# Designing a minibinder against VacJ

Target, VacJ from Bacteroidota: MSIQITIITMLDDDFKNLKRSAIVMVPKQPFFDWLLAHDPDTVIEDEIRTGNIYLLPDYETRQQMETWLRKNFSELFEEELFGWYIDEAMWPKHRTFKMFGEWFSYSLYPMVFDTQKGMIEKL

Starting minibinder: GKKERAEELYEKIEEIAKHMGRYSLLKRAEAAADRYLESGDEEDLDVAIIYYELVAKWKPSLKEEAENKIEELKELR

Here is the predicted structure of the unmutated complex.
């Protein structure tokens, strides 16, 4: 009873629907080929293969999120590259949206719910 | 001597690592620790500690994890 009531009270305003949408980006073989070209001993574990999630502006539709992505994919591409090599001379050149789609698969989510209280801390 | 060798190792590793992001650097540190576990060579232990020190220094999101690992590795000396 009390645990269930506590959970319902925490969600009285529902799970906090963040004013953000999200994209999950999962690297594909061209990304791994790039890693191995720079270091053939690179170990690509399952955690790396599952990719990363990025928060987007708050959108209602897939079309809105795709429009944002077409305008902003370069920053996401660069963030993925930066996680492995910070030297931009080592990055692939002429990074088009076509290349972005070849190097990553992605899934778009209009709603993100935060199950935790408190402010999200950025490091 | 040992001091000159330690300084040479640190400078060499720092030069290699300066272009690495958080994933590359962490994987190098982990690989170096694994090599020590296989070889027992104290230079491999020194290399692993240096890589984790650079992780702690340059990659804030990994600092606590790296510092814990450094303490673990130093206990193997």
């Amino acid at each position: 009873m009390s645990i269930q009531i506590t959970i319902i009270t925490m969600l009285d305003d529902d799970f906090k629907n963040l004013k953000r949408s999200a994209i999950v980006m999962v690297p594909k073989q061209p990304f791994f080929d790039w890693l191995l070209a720079h270091d053939p001993d690179t170990v690509i574990e399952d955690e790396i293969r599952t990719g990363n999630i990025y928060l987007l502006p708050d959108y209602e539709t897939r079309q809105q999120m795709e429009t944002w992505l077409r305008k902003n994919f370069s920053e996401l591409f660069e963030e993925e590259l930066f996680g492995w090599y910070i030297d931009e001379a080592m990055w692939p050149k002429h990074r088009t949206f076509k290349m972005f789609g070849e190097w990553f698969s992605y899934s778009l989510y209009p709603m993100v719910f935060d199950t935790q209280k408190g402010m999200i801390e950025k490091l | 001597g040992k001091k000159e060798r330690a300084e040479e190792l640190y400078e060499k590793i720092e030069e290699i690592a300066k272009h690495m992001g958080r994933y590359s650097l962490l994987k190098r540190a982990e690989a170096a620790a694994d090599r020590y576990l296989e070889s027992g060579d104290e230079e491999d232990l020194d290399v692993a500690i240096i890589y984790y020190e650079l992780v702690a220094k340059w990659k804030p999101s990994l600092k606590e994890e790296a510092e814990n690992k450094i303490e673990e590795l130093k206990e193997l000396r």

All structures and binding outcomes here are predicted by computation, with nothing measured in an experiment.

## Candidate 1: M20H

The starting design is the first template, the running best against which a candidate is judged. Its loop residue M20 only grazes target W84, Y85 and I86. What happens with histidine there?

Result: The candidate ranks far lower, and the template stays. No reliable bound arrangement emerges. Despite its light contacts, this position may need a nonpolar side chain.

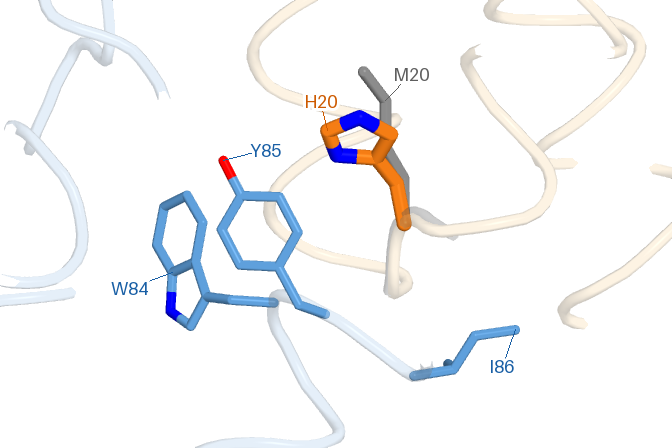
M20H beside target W84, Y85 and I86, with the old side chain gray, the new one orange and the target's residues blue. Here and below, any dashes link polar atoms that lie close in one sampled model; the description keeps to bonds found in a majority of the models.

## Candidate 2: G21A

In the same binder loop, G21 forms a backbone-to-backbone hydrogen bond with target W84. What does adding alanine's methyl group do?

Result: The predicted effect is strongly negative, so glycine stays. The binder cannot be placed with confidence. The loop probably needs glycine's small size or its unusual backbone angles.

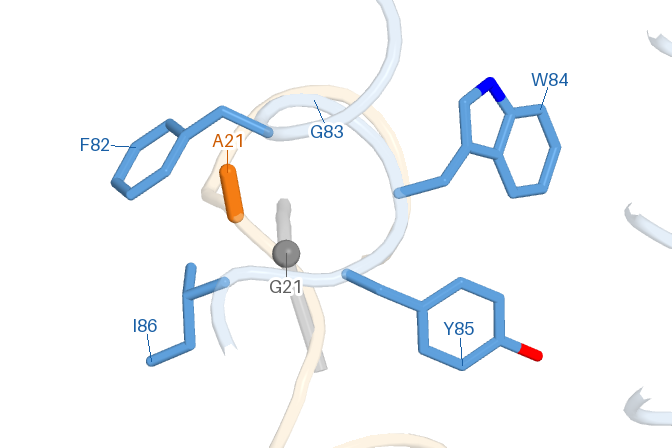
G21A with the target stretch from F82 to I86.

## Candidate 3: S24R

S24, in the binder's second helix, rests against target W84 and hydrogen-bonds to its backbone. How does arginine compare?

Result: Arginine is far inferior by the score and is dropped. The complex becomes uncertain, plausibly because so long a side chain cannot fit where serine's hydroxyl reaches the target backbone.

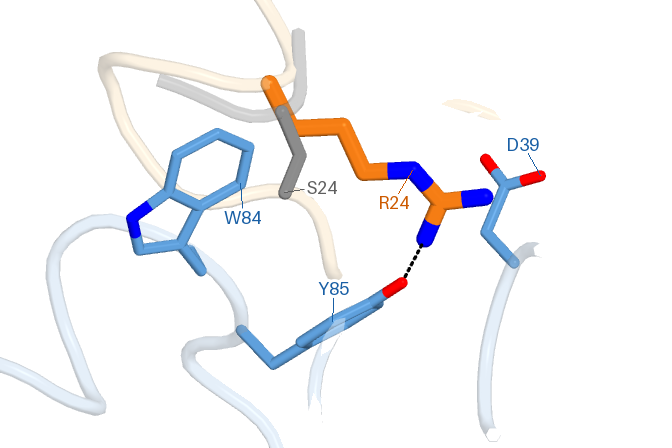
S24R near target D39, W84 and Y85.

## Candidate 4: K18Y

K18, in the binder's first helix, brushes target I86. What follows from a replacement with tyrosine?

Result: The ranking is essentially unchanged, as is the template. Tyrosine makes the same faint contact, suggesting that this side chain contributes little to the interface.

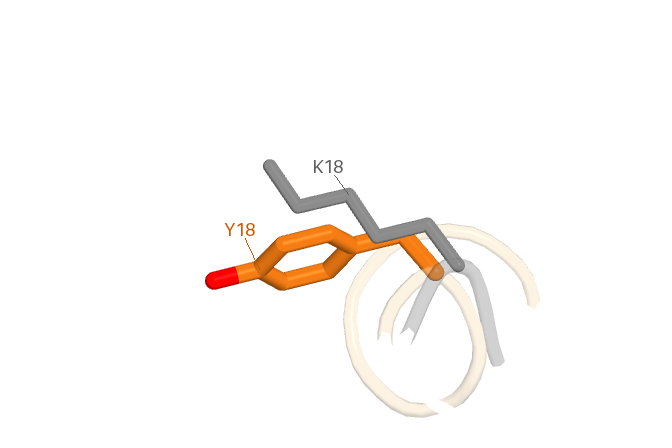
K18Y, with no target residue near enough to draw.

## Candidate 5: H19N and M20E

Binder loop residue H19 lies against target Y85 and M90 and shares a backbone hydrogen bond with I86, while binder M20 skims target W84 to I86. How do asparagine at 19 and glutamate at 20 fare together?

Result: The pair ranks much lower and is discarded. No dependable complex is predicted. A charge at 20 may be unwelcome, but the two replacements cannot be judged separately.

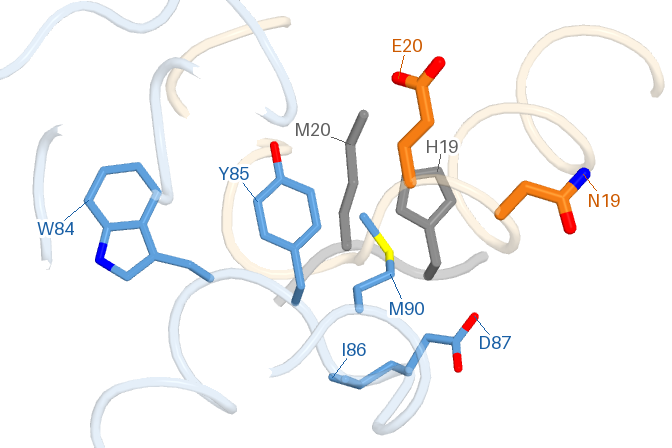
H19N and M20E, overlaid on the earlier design's pose, with target W84 to D87 and M90.

## Candidate 6: S61R

S61, in the binder's fourth helix, just reaches target L123. What does arginine do here?

Result: The predicted effect is negative, and serine remains. R61 finds no consistent partner, and binder H19 loses its packing against target M90. The contacts do not explain this distant effect.

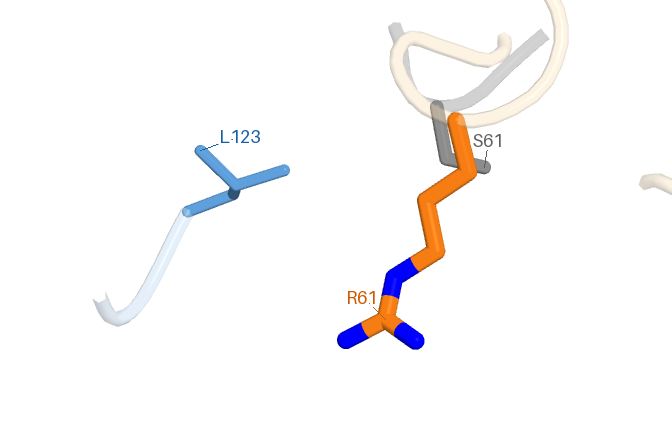
S61R beside target L123.

## Candidate 7: Y23V

Y23, in the binder's second helix, hydrogen-bonds to target N52, pairs backbones with G83, and leans on G83 and W84. How does the smaller valine perform?

Result: The two rank about level, so the template keeps tyrosine. Valine loses the N52 bond but preserves the backbone bond and packing, which appear to matter more in this template.

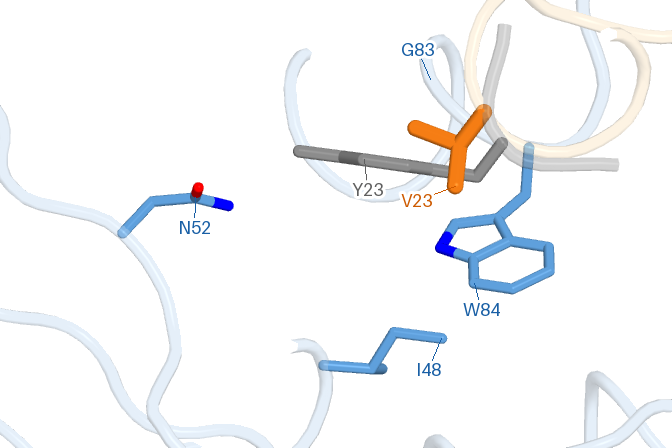
Y23V among target I48, N52, G83 and W84.

## Candidate 8: H19F and R28Y

Binder H19 contacts target Y85, I86 and M90, and R28 in the binder's second helix forms a salt bridge with target D39. What if they become phenylalanine and tyrosine?

Result: By the score the candidate is greatly inferior, and neither replacement is kept. Its placement on the target is unreliable. Crowding at 19, the loss of charge at 28, or both could be responsible.

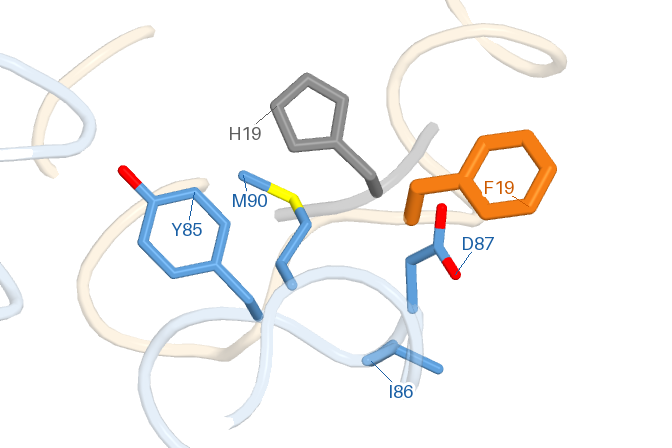
H19F with target Y85, I86, D87 and M90.

## Candidate 9: H19I

Binder H19 still sits against target Y85 and M90, its backbone bonded to I86. What if it alone changes, to isoleucine?

Result: This candidate ranks higher and becomes the template. I19 keeps the backbone bond and now nestles against target D87 and M90. A branched, nonpolar side chain may suit the neighboring methionine better than a polar ring does.

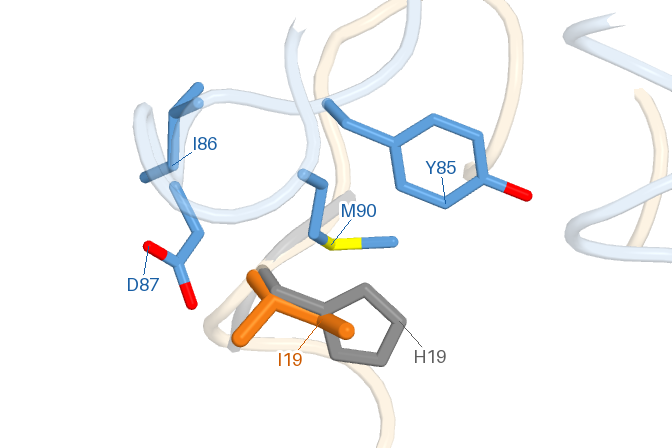
H19I with target Y85, I86, D87 and M90.

## Candidate 10: Y23D

In this template, binder Y23 covers target G83 and W84 and shares a backbone bond with G83. What is the effect of aspartate?

Result: The candidate ranks far lower and is set aside. No credible bound structure is obtained. Since valine is tolerated, the likely problem is the cost of burying a charge against the target's tryptophan.

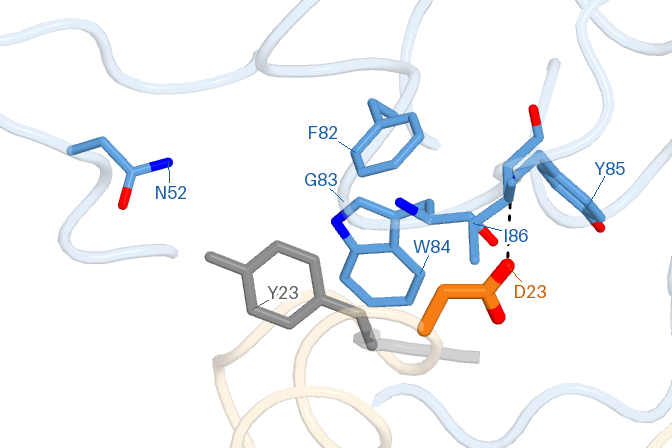
Y23D near target N52 and F82 to I86.

## Candidate 11: K27Q

K27, in the binder's second helix, forms a salt bridge with target E45 and touches W84. How does neutral glutamine compare?

Result: Glutamine is superior by the score and joins I19 in the template. It gives up the salt bridge, hydrogen-bonds to the backbone of target V43, and fits against V43 and W84. Exposed salt bridges often contribute little, so this closer fit may outweigh the loss.

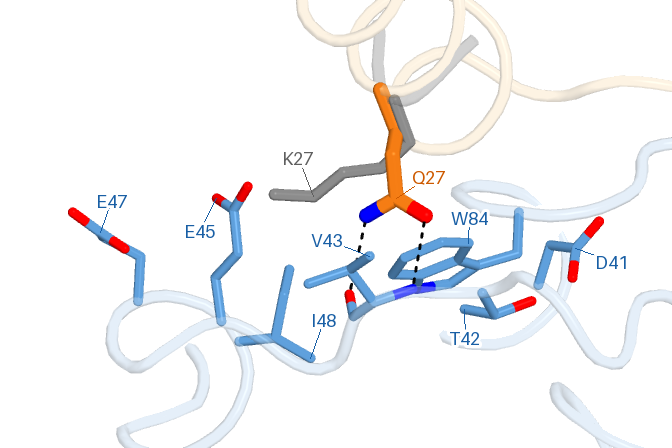
K27Q with target residues including V43, E45 and W84.

## Candidate 12: Y23I

Binder Y23 now lies against target I48, G83 and W84, with its backbone bonded to G83. What does isoleucine do in its place?

Result: The predicted effect is roughly neutral, and tyrosine stays. I23 loses target I48 but holds the G83 and W84 contacts, which again seem sufficient.

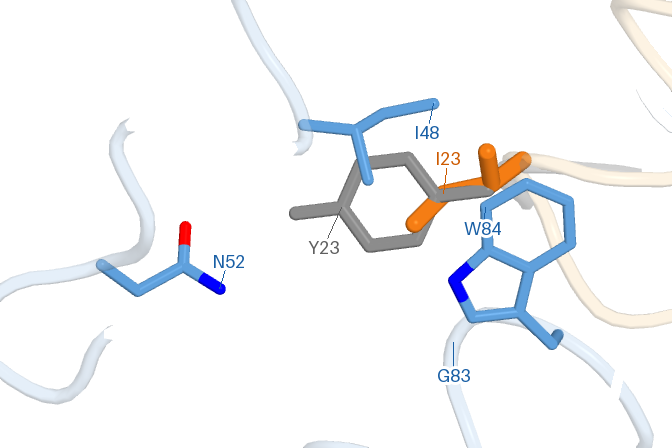
Y23I among target I48, N52, G83 and W84.

## Candidate 13: R22I

R22, in the binder's second helix, makes a salt bridge with target E79, and both rests on G83 and bonds to its backbone. What happens with isoleucine?

Result: A large negative effect is predicted, leaving the template as it is. Only the backbone bond survives. Losing the charge pair and packing probably hurts, and branching near the backbone may add strain.

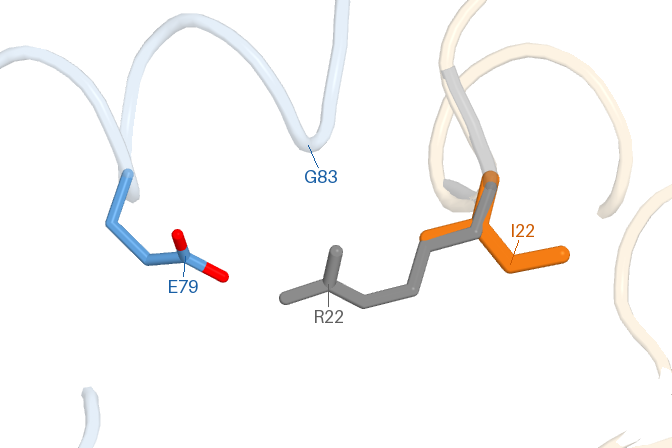
R22I beside target E79 and G83.

## Candidate 14: R22N

How does polar, uncharged asparagine fare in place of binder R22, the partner of target E79 and G83?

Result: It ranks lower, so arginine is retained. Asparagine also keeps only the backbone bond, although binder Q27 gains contact with target T42. Polarity alone apparently cannot substitute for arginine's reach and charge.

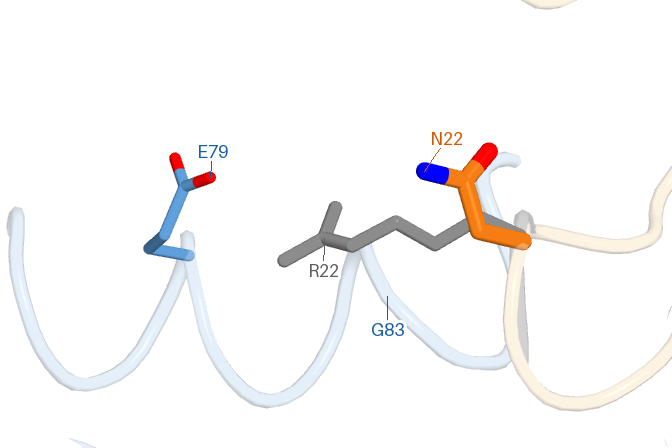
R22N beside target E79 and G83.

## Candidate 15: M20F and Q27M

Binder M20 lightly touches target W84 to I86, while binder Q27 bonds to the backbone of target V43 and lies against V43 and W84. What comes of phenylalanine at 20 with methionine at 27?

Result: The predicted effect is positive, and both replacements enter the template. F20 settles against target Y85, and M27 against target T42 and V43, without the hydrogen bond. Added nonpolar contact is a plausible reason, though neither replacement can be credited alone.

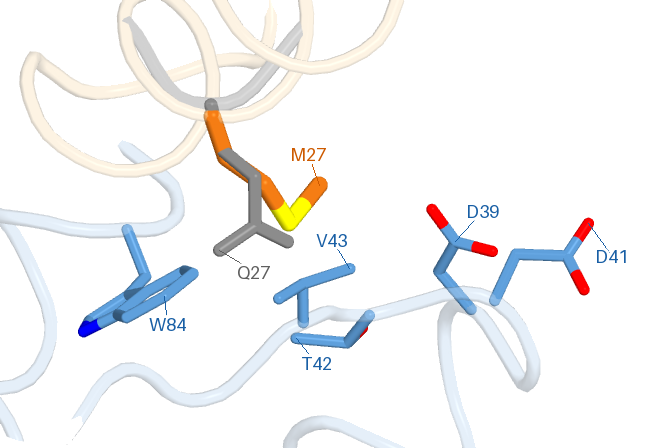
Q27M with target D39, D41, T42, V43 and W84.

## Candidate 16: I19R

Binder I19 pairs its backbone with target I86 and contacts D87 and M90. How does arginine do at this loop position?

Result: The score is about the same, and isoleucine stays. R19 retains I86 and M90 but not D87, and binder R22 loses its salt bridge to target E79. Arginine's hydrocarbon stem may stand in for isoleucine, but why the lost bridge has no evident cost is unclear.

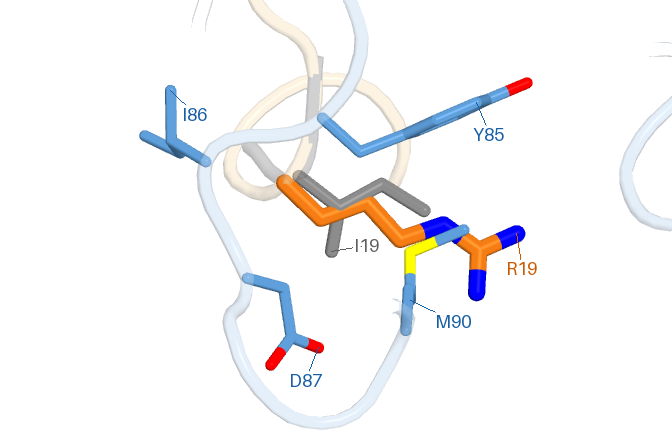
I19R with target Y85, I86, D87 and M90.

## Candidate 17: Y23I

With F20 and M27 in the binder, its Y23 lies against target I48, G83 and W84 and hydrogen-bonds to N52 and the G83 backbone. What does isoleucine do in this setting?

Result: Here it is inferior by the score and is not adopted. I23 keeps only the G83 and W84 contacts. Binder M27 gains target W84, but binder R22 loses its salt bridge and packing, and binder S24 its hydrogen bond. Tyrosine may help position its neighbors in this template, so a previously neutral replacement now carries a cost.

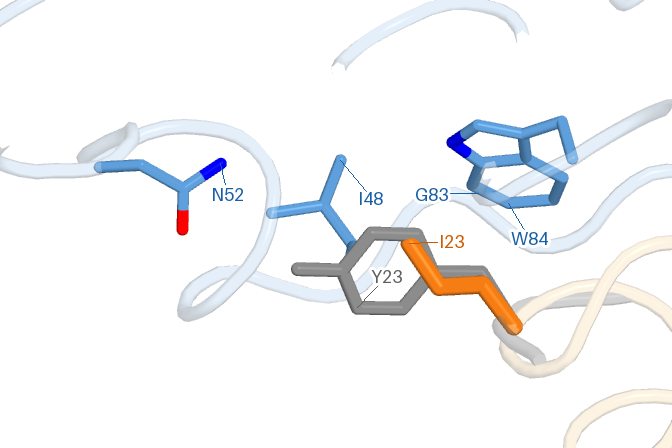
Y23I with target I48, N52, G83 and W84.

## Candidate 18: R22A and R28H

Binder R22 and R28 form salt bridges with target E79 and D39, respectively, and R22 also contacts target G83. What if they become alanine and histidine?

Result: The candidate ranks lower, and both arginines stay. A22 holds only the backbone bond to target G83, and H28 scarcely reaches D39. The lost charge pairs are the likely cause, in unknown proportions.

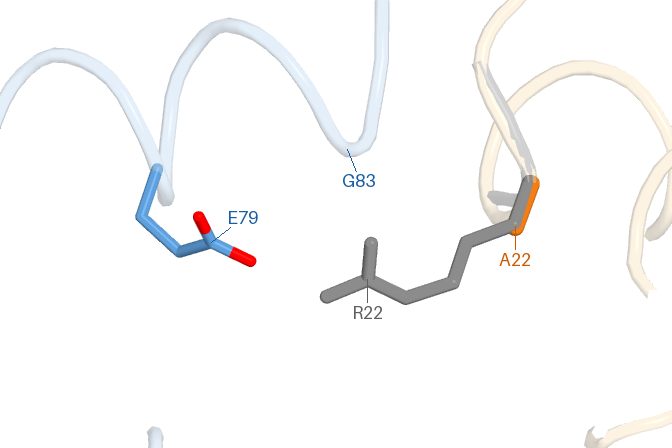
R22A beside target E79 and G83.

## The final design and what VacJ favors

The best design is candidate 15, which carries H19I, M20F and K27M and ranks far higher than the start.

Final sequence: GKKERAEELYEKIEEIAKIFGRYSLLMRAEAAADRYLESGDEEDLDVAIIYYELVAKWKPSLKEEAENKIEELKELR

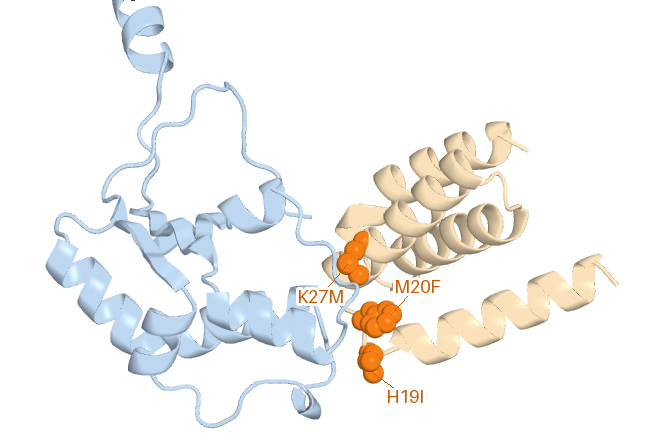
The whole final complex, with the target pale blue, the binder pale orange and side chains that differ from the start as orange spheres.

The confidently predicted interface rests on the binder's loop at 19 to 21 and its second helix. Backbone hydrogen bonds join binder 19 to target I86, 21 to W84, and both 22 and 23 to G83.

On that framework, the predictions favor glycine at binder position 21 and serine at 24, both small residues next to target W84. They favor largely nonpolar side chains nearby: isoleucine at 19 against target M90, though arginine is tolerated, and tyrosine at 23 over target I48, G83 and W84, where smaller nonpolar residues suffice only in earlier templates. Phenylalanine at 20 and methionine at 27 are favored as a pair, meeting target Y85 and target T42 and V43, respectively. Arginine is preferred at 22, facing target E79, and probably at 28, facing target D39, although 28 is never changed alone.

The predictions argue against enlarging binder G21, putting a long charged residue at 24, placing histidine at 20 or aspartate at 23, and giving up the arginine at 22.